# A minibinder against a Nocardia OB-fold protein

The target is a Zn-ribbon domain-containing OB-fold protein from Nocardia, and the sequence here may cover just one domain of it.

Target sequence: MTDTTLLRPDAWQQDGPDRVRLLATRCGHCKHLIFPPAPSCPACWERDRLHIESLPKNGVLHSFTVVHTPGDGIAAPYAVGLIDYDGGVRICGRICGEAPLTAGMPMEAIPGSIREGEHALAGWMFRPVTNSLESS

Starting binder, 86 residues: GIDYEKMYEIVKEISKKMKVYYNPIVFENGDDIKIILRLGKNKKKQKKLSLKQKKEIVKILKKKLGKKVNVGFMNFDEGFLFERVN

Folding the sequences together gives this model.
Amino acid sequence: MTDTTLLRPDAWQQDGPDRVRLLATRCGHCKHLIFPPAPSCPACWERDRLHIESLPKNGVLHSFTVVHTPGDGIAAPYAVGLIDYDGGVRICGRICGEAPLTAGMPMEAIPGSIREGEHALAGWMFRPVTNSLESS
Amino acid sequence: GIDYEKMYEIVKEISKKMKVYYNPIVFENGDDIKIILRLGKNKKKQKKLSLKQKKEIVKILKKKLGKKVNVGFMNFDEGFLFERVN
């Protein structure tokens, strides 16, 4: 029996060999976009006119920090960022890779191991977009 | 910015009072400061804090740091998803 848990499996899906597509709830009434998916709109409390849609391929790095304290199953140091998507969604996640980070750079979501060990957790992570021809 | 030593001292005091262990993660973009309290190492018998307790923590941080800081909370099992408390 596997001990690996998927973080909110309703919030993402594989989108090619090394990328994920993030999913959000769109309110058909007020047009608010909600991440992770929710059964009701937090702005207008609508429940019947909700649908799932994909977030844009790329988000924008709003801010980031380097965490120097080891976490459970996460070796320090590691980078964490706030990524903004068109539609008003802001998502926090681990940033992988060694590229220098700058606010404003385009970011893409990738699959990754968020926490290793006995209670392993897999989900989405972020990395800078390295091919400008693929940027939105 | 904020006074990081003061911030860490306040979080340590809150953690002792509430009997939880929080590690703060701080994001800055100009004058916009976000502090996300992440549940730390003492997960074995940690109590889940109520919304009322979380609101009191937010009030303490805003009062003592003297700024419009935004505060969020991360649970152990939700990766880096955070809960905003106003």

The site spans target strands, including H62–T65, Y78–L82 and R90–R94, and neighboring loops. The binder meets it with three strands and a loop running through positions 76–82. All structures and binding outcomes here are computed, and none comes from experiment. Each round changes the running best, initially the starting binder, and is compared with it.

## The first strand and position 76

Round 1 makes F27G and F76L. The variant is predicted to show far weaker binding than the running best, so both are dropped. Binder F27, on the first strand, lies across target S63, F64, T65, V80, G81 and L82, while loop residue F76 rests against target D72 and R115. With both rings gone, no reliable complex emerges. Glycine removes a broad nonpolar surface and tends to loosen strands, but the effects of the two changes cannot be separated.

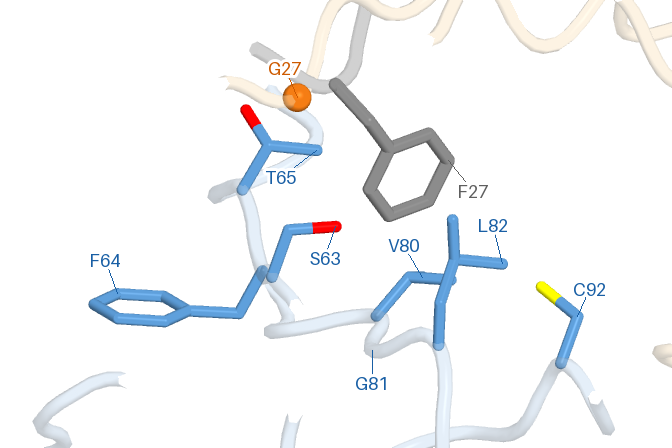
F27G beside target S63–T65, V80–L82 and C92, with the old side chain gray, the new one orange and target residues blue. In every panel, a dashed line is a polar contact in that particular model; the discussion ignores those that don't recur across predictions.

In round 2, if N29V is applied, predicted binding goes down sharply, and N29 stays. This first-strand asparagine sits against target H62 and hydrogen bonds to its backbone. Valine has no polar side-chain group to offer, which may explain why the variant finds no dependable placement.

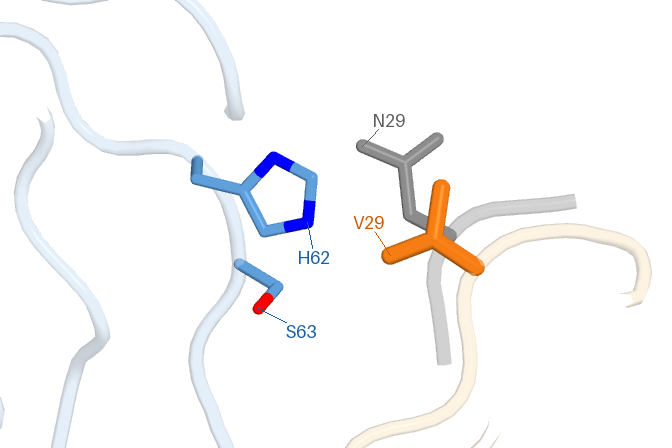
N29V beside target H62 and S63.

Bearing F76Y in round 3, the binder is predicted to bind more strongly, and becomes the running best. Tyrosine keeps the ring against target D72 and R115 and the backbone hydrogen bond to R115, and adds another hydrogen bond to that arginine. A hydroxyl-bearing ring plausibly suits these charged neighbors. Elsewhere, binder D32 gains a salt bridge with target R90, and binder F82 reaches target L82.

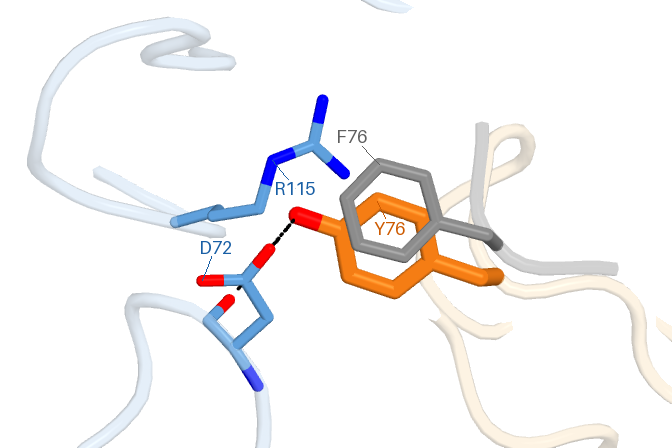
F76Y beside target D72 and R115.

## Across the binder's strands

Round 4 pairs E28D with R38N. The variant is expected to bind far more weakly, and is discarded. Binder E28, on the first strand, only grazes target S63, whereas R38, on the second, hydrogen bonds to target Y78. Both replacements are shorter, and the complex becomes uncertain. Asparagine may fall short of Y78, though aspartate, a poor strand former, could also contribute.

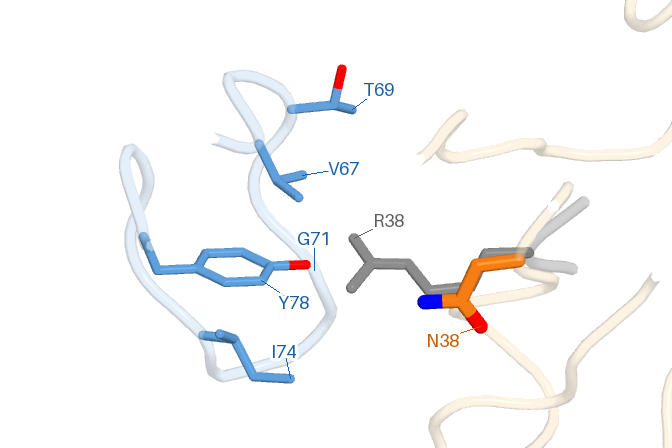
R38N beside target V67, T69, G71, I74 and Y78.

In round 5, if F27L and G79S are applied, predicted binding drops steeply, and neither is kept. Leucine is nonpolar but lacks the flat face that binder F27 spreads over the target strands. Serine adds a polar side chain where loop residue G79 skims target L7, I114 and L121. Either could be why no credible binding arrangement remains.

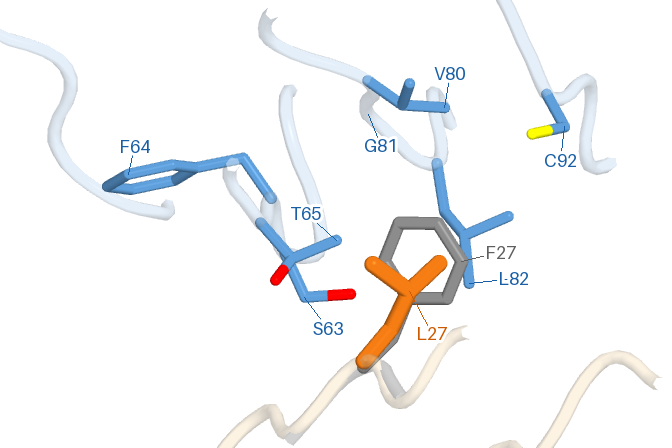
F27L, with the variant laid onto the earlier design's pose, beside target S63–T65, V80–L82 and C92.

With R38Q in round 6, the binder is predicted to bind less strongly, so R38 stays. The hydrogen bond to target Y78 fades to a glancing touch. Glutamine, like the asparagine of round 4, is shorter than arginine and uncharged, suggesting that reach or charge matters here.

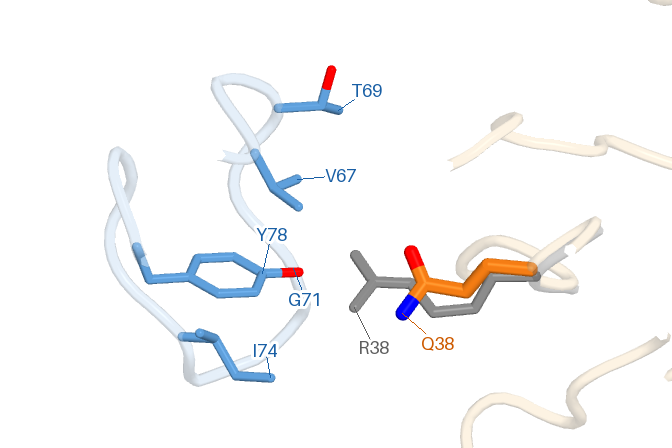
R38Q beside target V67, T69, G71, I74 and Y78.

Round 7's M74N variant is expected to bind more weakly, and is set aside. Binder M74, on the third strand, only brushes target C92. Asparagine holds no lasting contact, and the binder sits differently on the target. So small a lost contact does not readily explain the result.

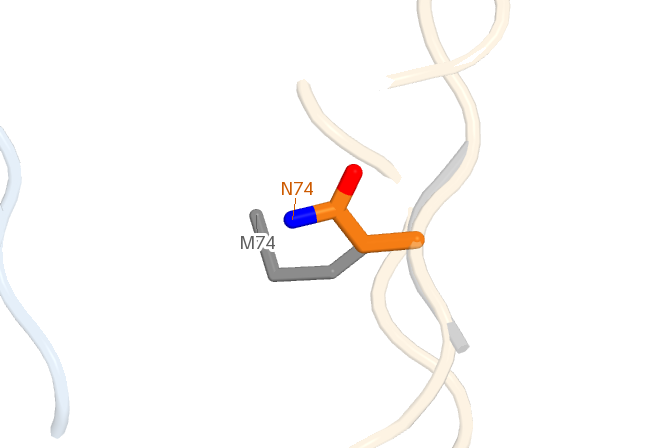
M74N, with the old binder laid onto the new pose and no target residue near enough to draw.

In round 8, if F27V and F82Y are applied, computed binding falls a long way, and both are dropped. Valine cannot cover the area of the binder's F27 ring, and tyrosine brings a hydroxyl to where loop residue F82 meets target L82 and C92. The variant has no trustworthy placement. As in rounds 1 and 5, a smaller residue 27 accompanies the loss, but never as the only change.

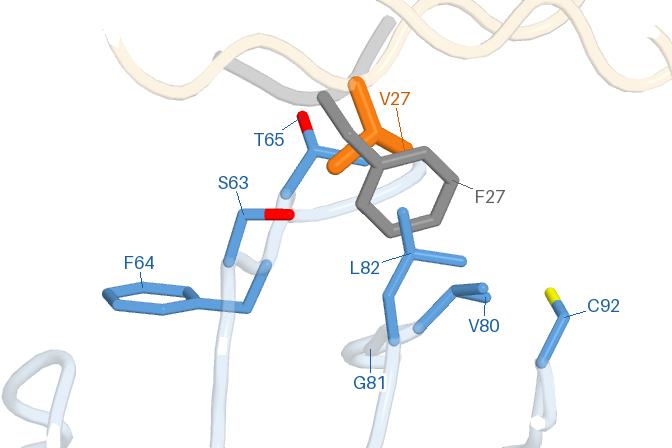
F27V beside target S63–T65, V80–L82 and C92.

## Around target R90

Bearing K34E and F82W in round 9, the binder is predicted to bind more strongly, and both join the running best. On the binder's second strand, E34 keeps lysine's contact with target L82 and adds a salt bridge to target R90, a natural partner for an acid. The larger W82 ring retains target L82 and C92 and extends to R90. Neither change is tested alone. Meanwhile, binder R84 comes near the like-charged R90, and binder Y76 loses its backbone hydrogen bond to target R115.

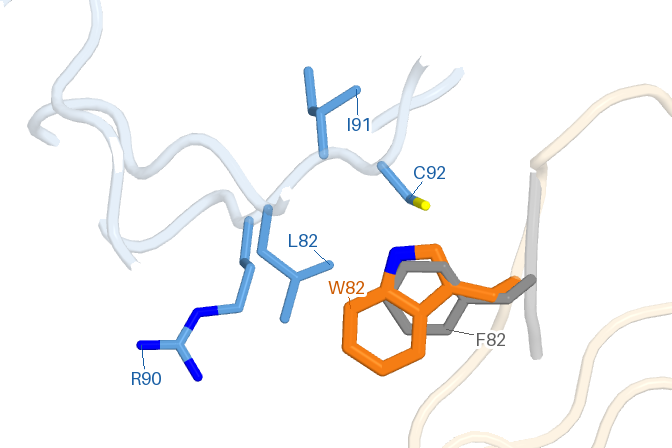
F82W beside target L82, R90, I91 and C92.

Round 10 combines E34L and L81K. The variant is predicted to bind much more weakly, and is not kept. Binder E34 bridges to target R90, and loop residue L81 nestles against target L7, P36 and W124. Neither replacement keeps a stable contact, and the binder shifts position. Removing the acid and putting a charge on a nonpolar patch are both plausible costs.

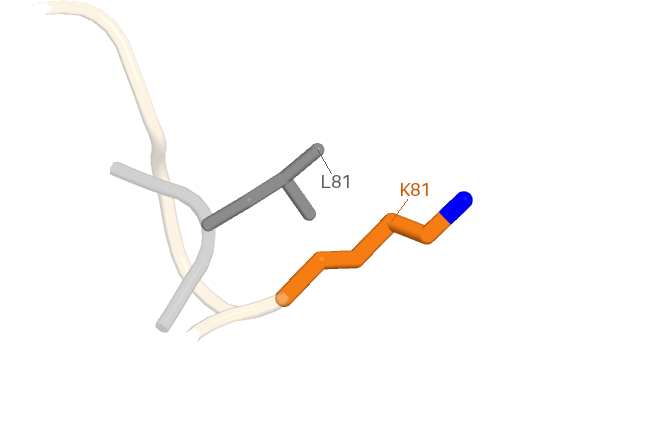
L81K, with the old binder laid onto the new pose and no target residue near enough to draw.

## The loop around position 80 and its neighbors

In round 11, if F80I is applied, predicted binding goes down sharply, and F80 stays. The binder's ring fits among target I74, Y78, V80, C92, G93, R94 and I114. Isoleucine keeps only I114 of these and turns to target L7 and W124. Nonpolar character alone seems insufficient: a flat ring probably fits over G93, which has no side chain, better than a branched group does.

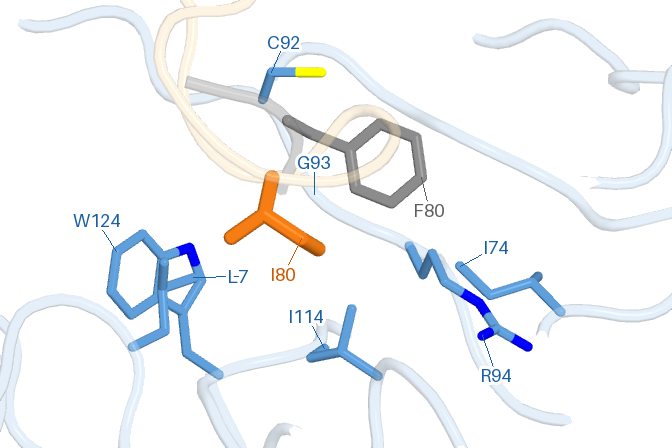
F80I beside target L7, I74, C92–R94, I114 and W124.

With I36N and F80L in round 12, the binder is expected to bind far less strongly, and both are discarded. Second-strand residue 36 trades a faint touch on target L82 for one on target C92. Leucine at binder position 80 holds none of the ring's contacts. That echoes round 11, although a polar residue at 36 may also disturb the binder's sheet.

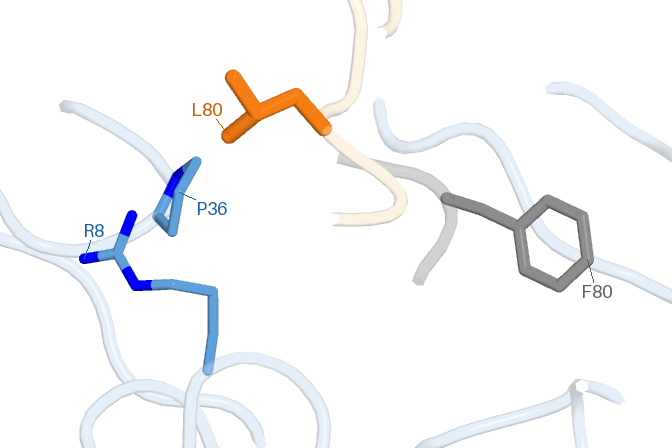
F80L, with the old binder laid onto the new pose, beside target R8 and P36.

Round 13's G79L and F80I variant is predicted to bind more weakly, and is dropped. Where binder G79 just skims target I114, leucine reaches target I74, I114 and R115. Binder I80 meets target L7, C92, G93 and W124, and binder Y76 gains a hydrogen bond to the target D72 backbone. The loss is milder than with F80I alone, so L79 may replace some of the ring's packing.

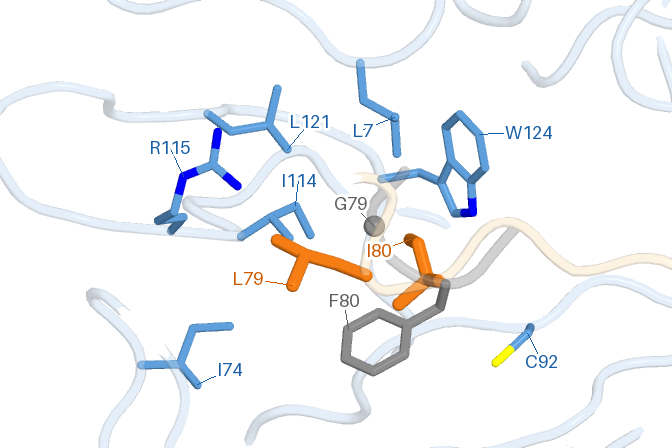
F80I and G79L beside target L7, I74, C92, I114, R115, L121 and W124.

In round 14, if F27W and W82L are applied, predicted binding goes down, and neither is kept. Binder W27 hydrogen bonds to target S63 and keeps F64, T65 and L82, but leaves V80 and G81. Binder N29 now hydrogen bonds to target H62 without its former backbone bond, and binder D32 loses its bond to H62. The smaller binder L82 retains only target C92. The bulkier ring at 27 may unsettle the first strand, though this round cannot apportion the loss.

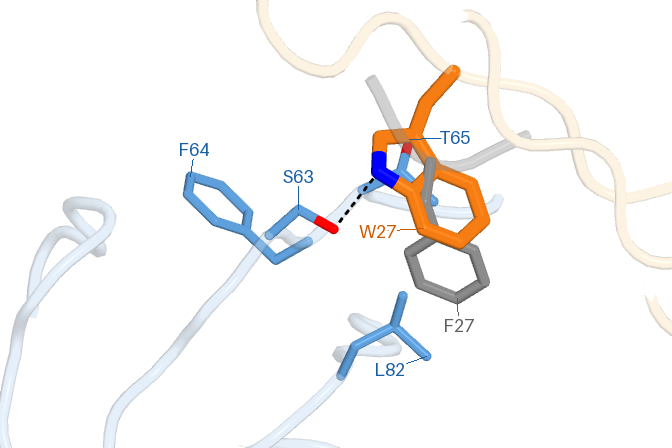
F27W, with the old binder laid onto the new pose, beside target S63, F64, T65 and L82.

Bearing N23S and D77W in round 15, the binder is predicted to bind more strongly, and becomes the running best. First-strand position 23 has no persistent target contact before or after. Nor does binder D77, but W77 lies against target R115 and H119, whose flat groups suit an aromatic partner. Binder Y76 regains its backbone hydrogen bond to target R115 and bonds to the target D72 backbone. Binder K41 also reaches D72, while F80 loses target I74. The contacts point to W77, without isolating it.

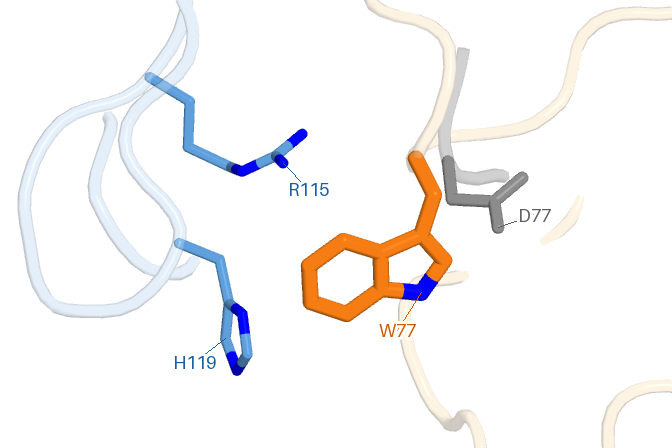
D77W beside target R115 and H119.

Round 16's F80S variant is expected to bind far more weakly, so F80 stays. Small, polar serine only brushes target L7, C92, G93, R94 and W124, leaving the ring's space largely empty. Binder Y76 also loses its hold on target R115, and W77 its contact with target H119, suggesting that F80 steadies the surrounding loop.

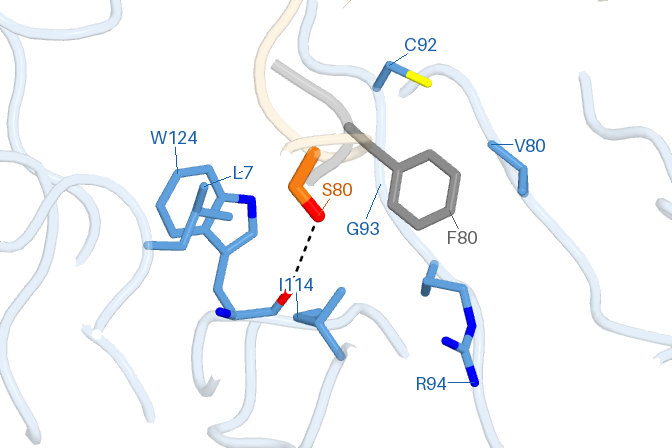
F80S beside target L7, V80, C92–R94, I114 and W124.

In round 17, if W82L is applied, predicted binding stays about flat, and the running best keeps W82. Leucine holds target C92 but gives up target L82 and R90. Other contacts reshuffle: binder F80 regains target I74, for instance, while binder R38 loses its bond to target Y78. The large ring appears dispensable here, which casts suspicion on F27W in round 14, although the background differs.

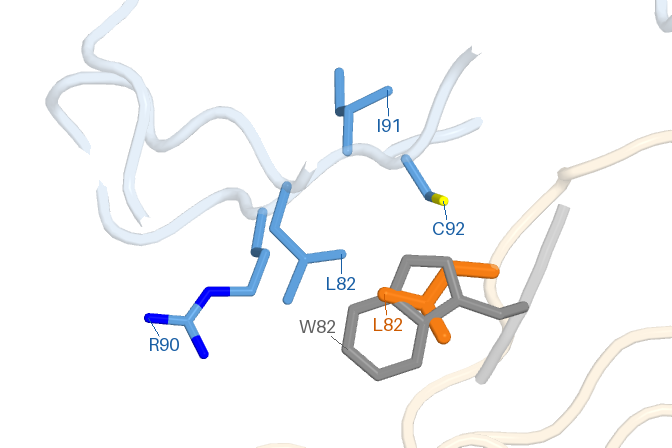
W82L beside target L82, R90, I91 and C92.

## The first strand and position 84

With I25V and R84Q in round 18, the binder is expected to bind less strongly, and both are dropped. Either residue at first-strand position 25 merely grazes target T65. Glutamine at loop position 84 removes a like charge near target R90 but makes no lasting contact, and binder F80 loses target G93. Relieving repulsion might be expected to help, so these contacts leave the result largely unexplained.

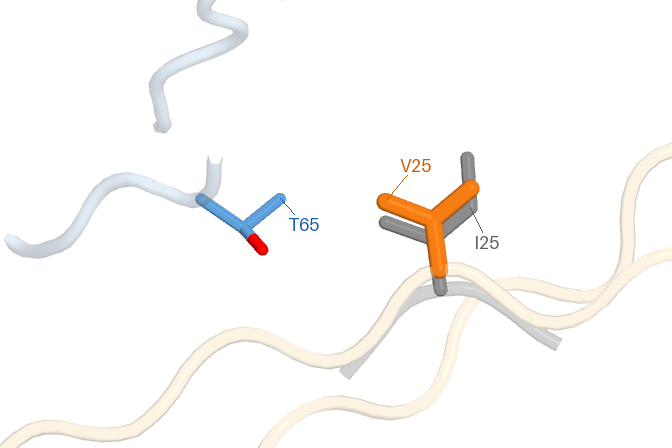
I25V beside target T65.

Round 19's V26P and R84E variant is predicted to bind far more weakly, and is discarded. Glutamate could in principle pair with target R90, but no reliable complex forms to show it. Binder V26 only lightly touches target T65 in the running best, though it made a backbone hydrogen bond there in the starting design. Proline lacks a backbone NH and may distort this strand, but its effect is not isolated.

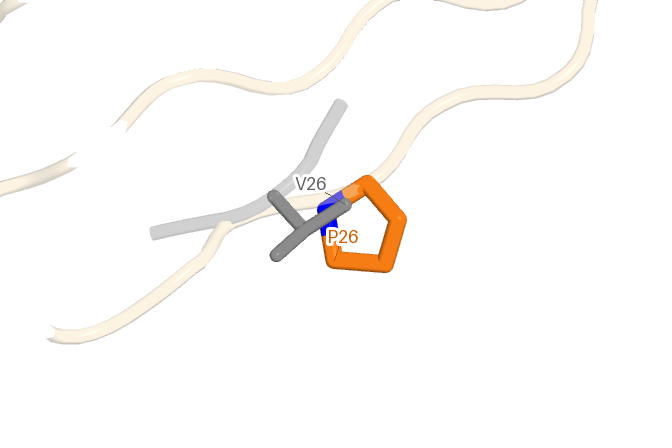
V26P, with no target residue near enough to draw.

## The resulting complex

The overall best is the round 15 design, carrying N23S, K34E, F76Y, D77W and F82W. It is predicted to bind far better than the starting binder, and its modelled interface is confident.

Final sequence: GIDYEKMYEIVKEISKKMKVYYSPIVFENGDDIEIILRLGKNKKKQKKLSLKQKKEIVKILKKKLGKKVNVGFMNYWEGFLWERVN

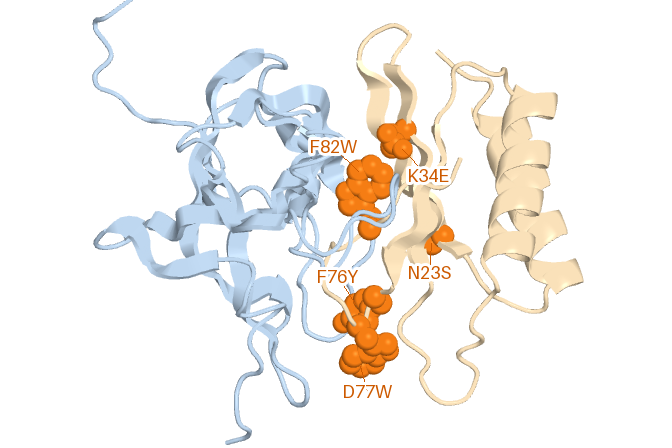
The whole final complex, with the target pale blue, the binder pale orange and side chains that differ from the start as orange spheres.

## What this target wants

The predictions favor phenylalanine at two central binder positions: F80 over target C92–R94, and F27 across target S63–T65 and V80–L82. The evidence is direct for F80, while every change at 27 came with another. Around them, the models favor Y76 by target D72 and R115, probably W77 by target R115 and H119, and nonpolar L81 by target L7, P36 and W124. Position 82 accepts tryptophan or leucine.

The favored polar contacts are binder N29 to the target H62 backbone, binder R38 to target Y78, and the acids D32 and E34 facing target R90. The predictions argue against replacing either central ring, shortening R38, or making the changes N29V and M74N. Lysine at 81, proline at 26 and removal of R84 also fare poorly, though only in paired changes.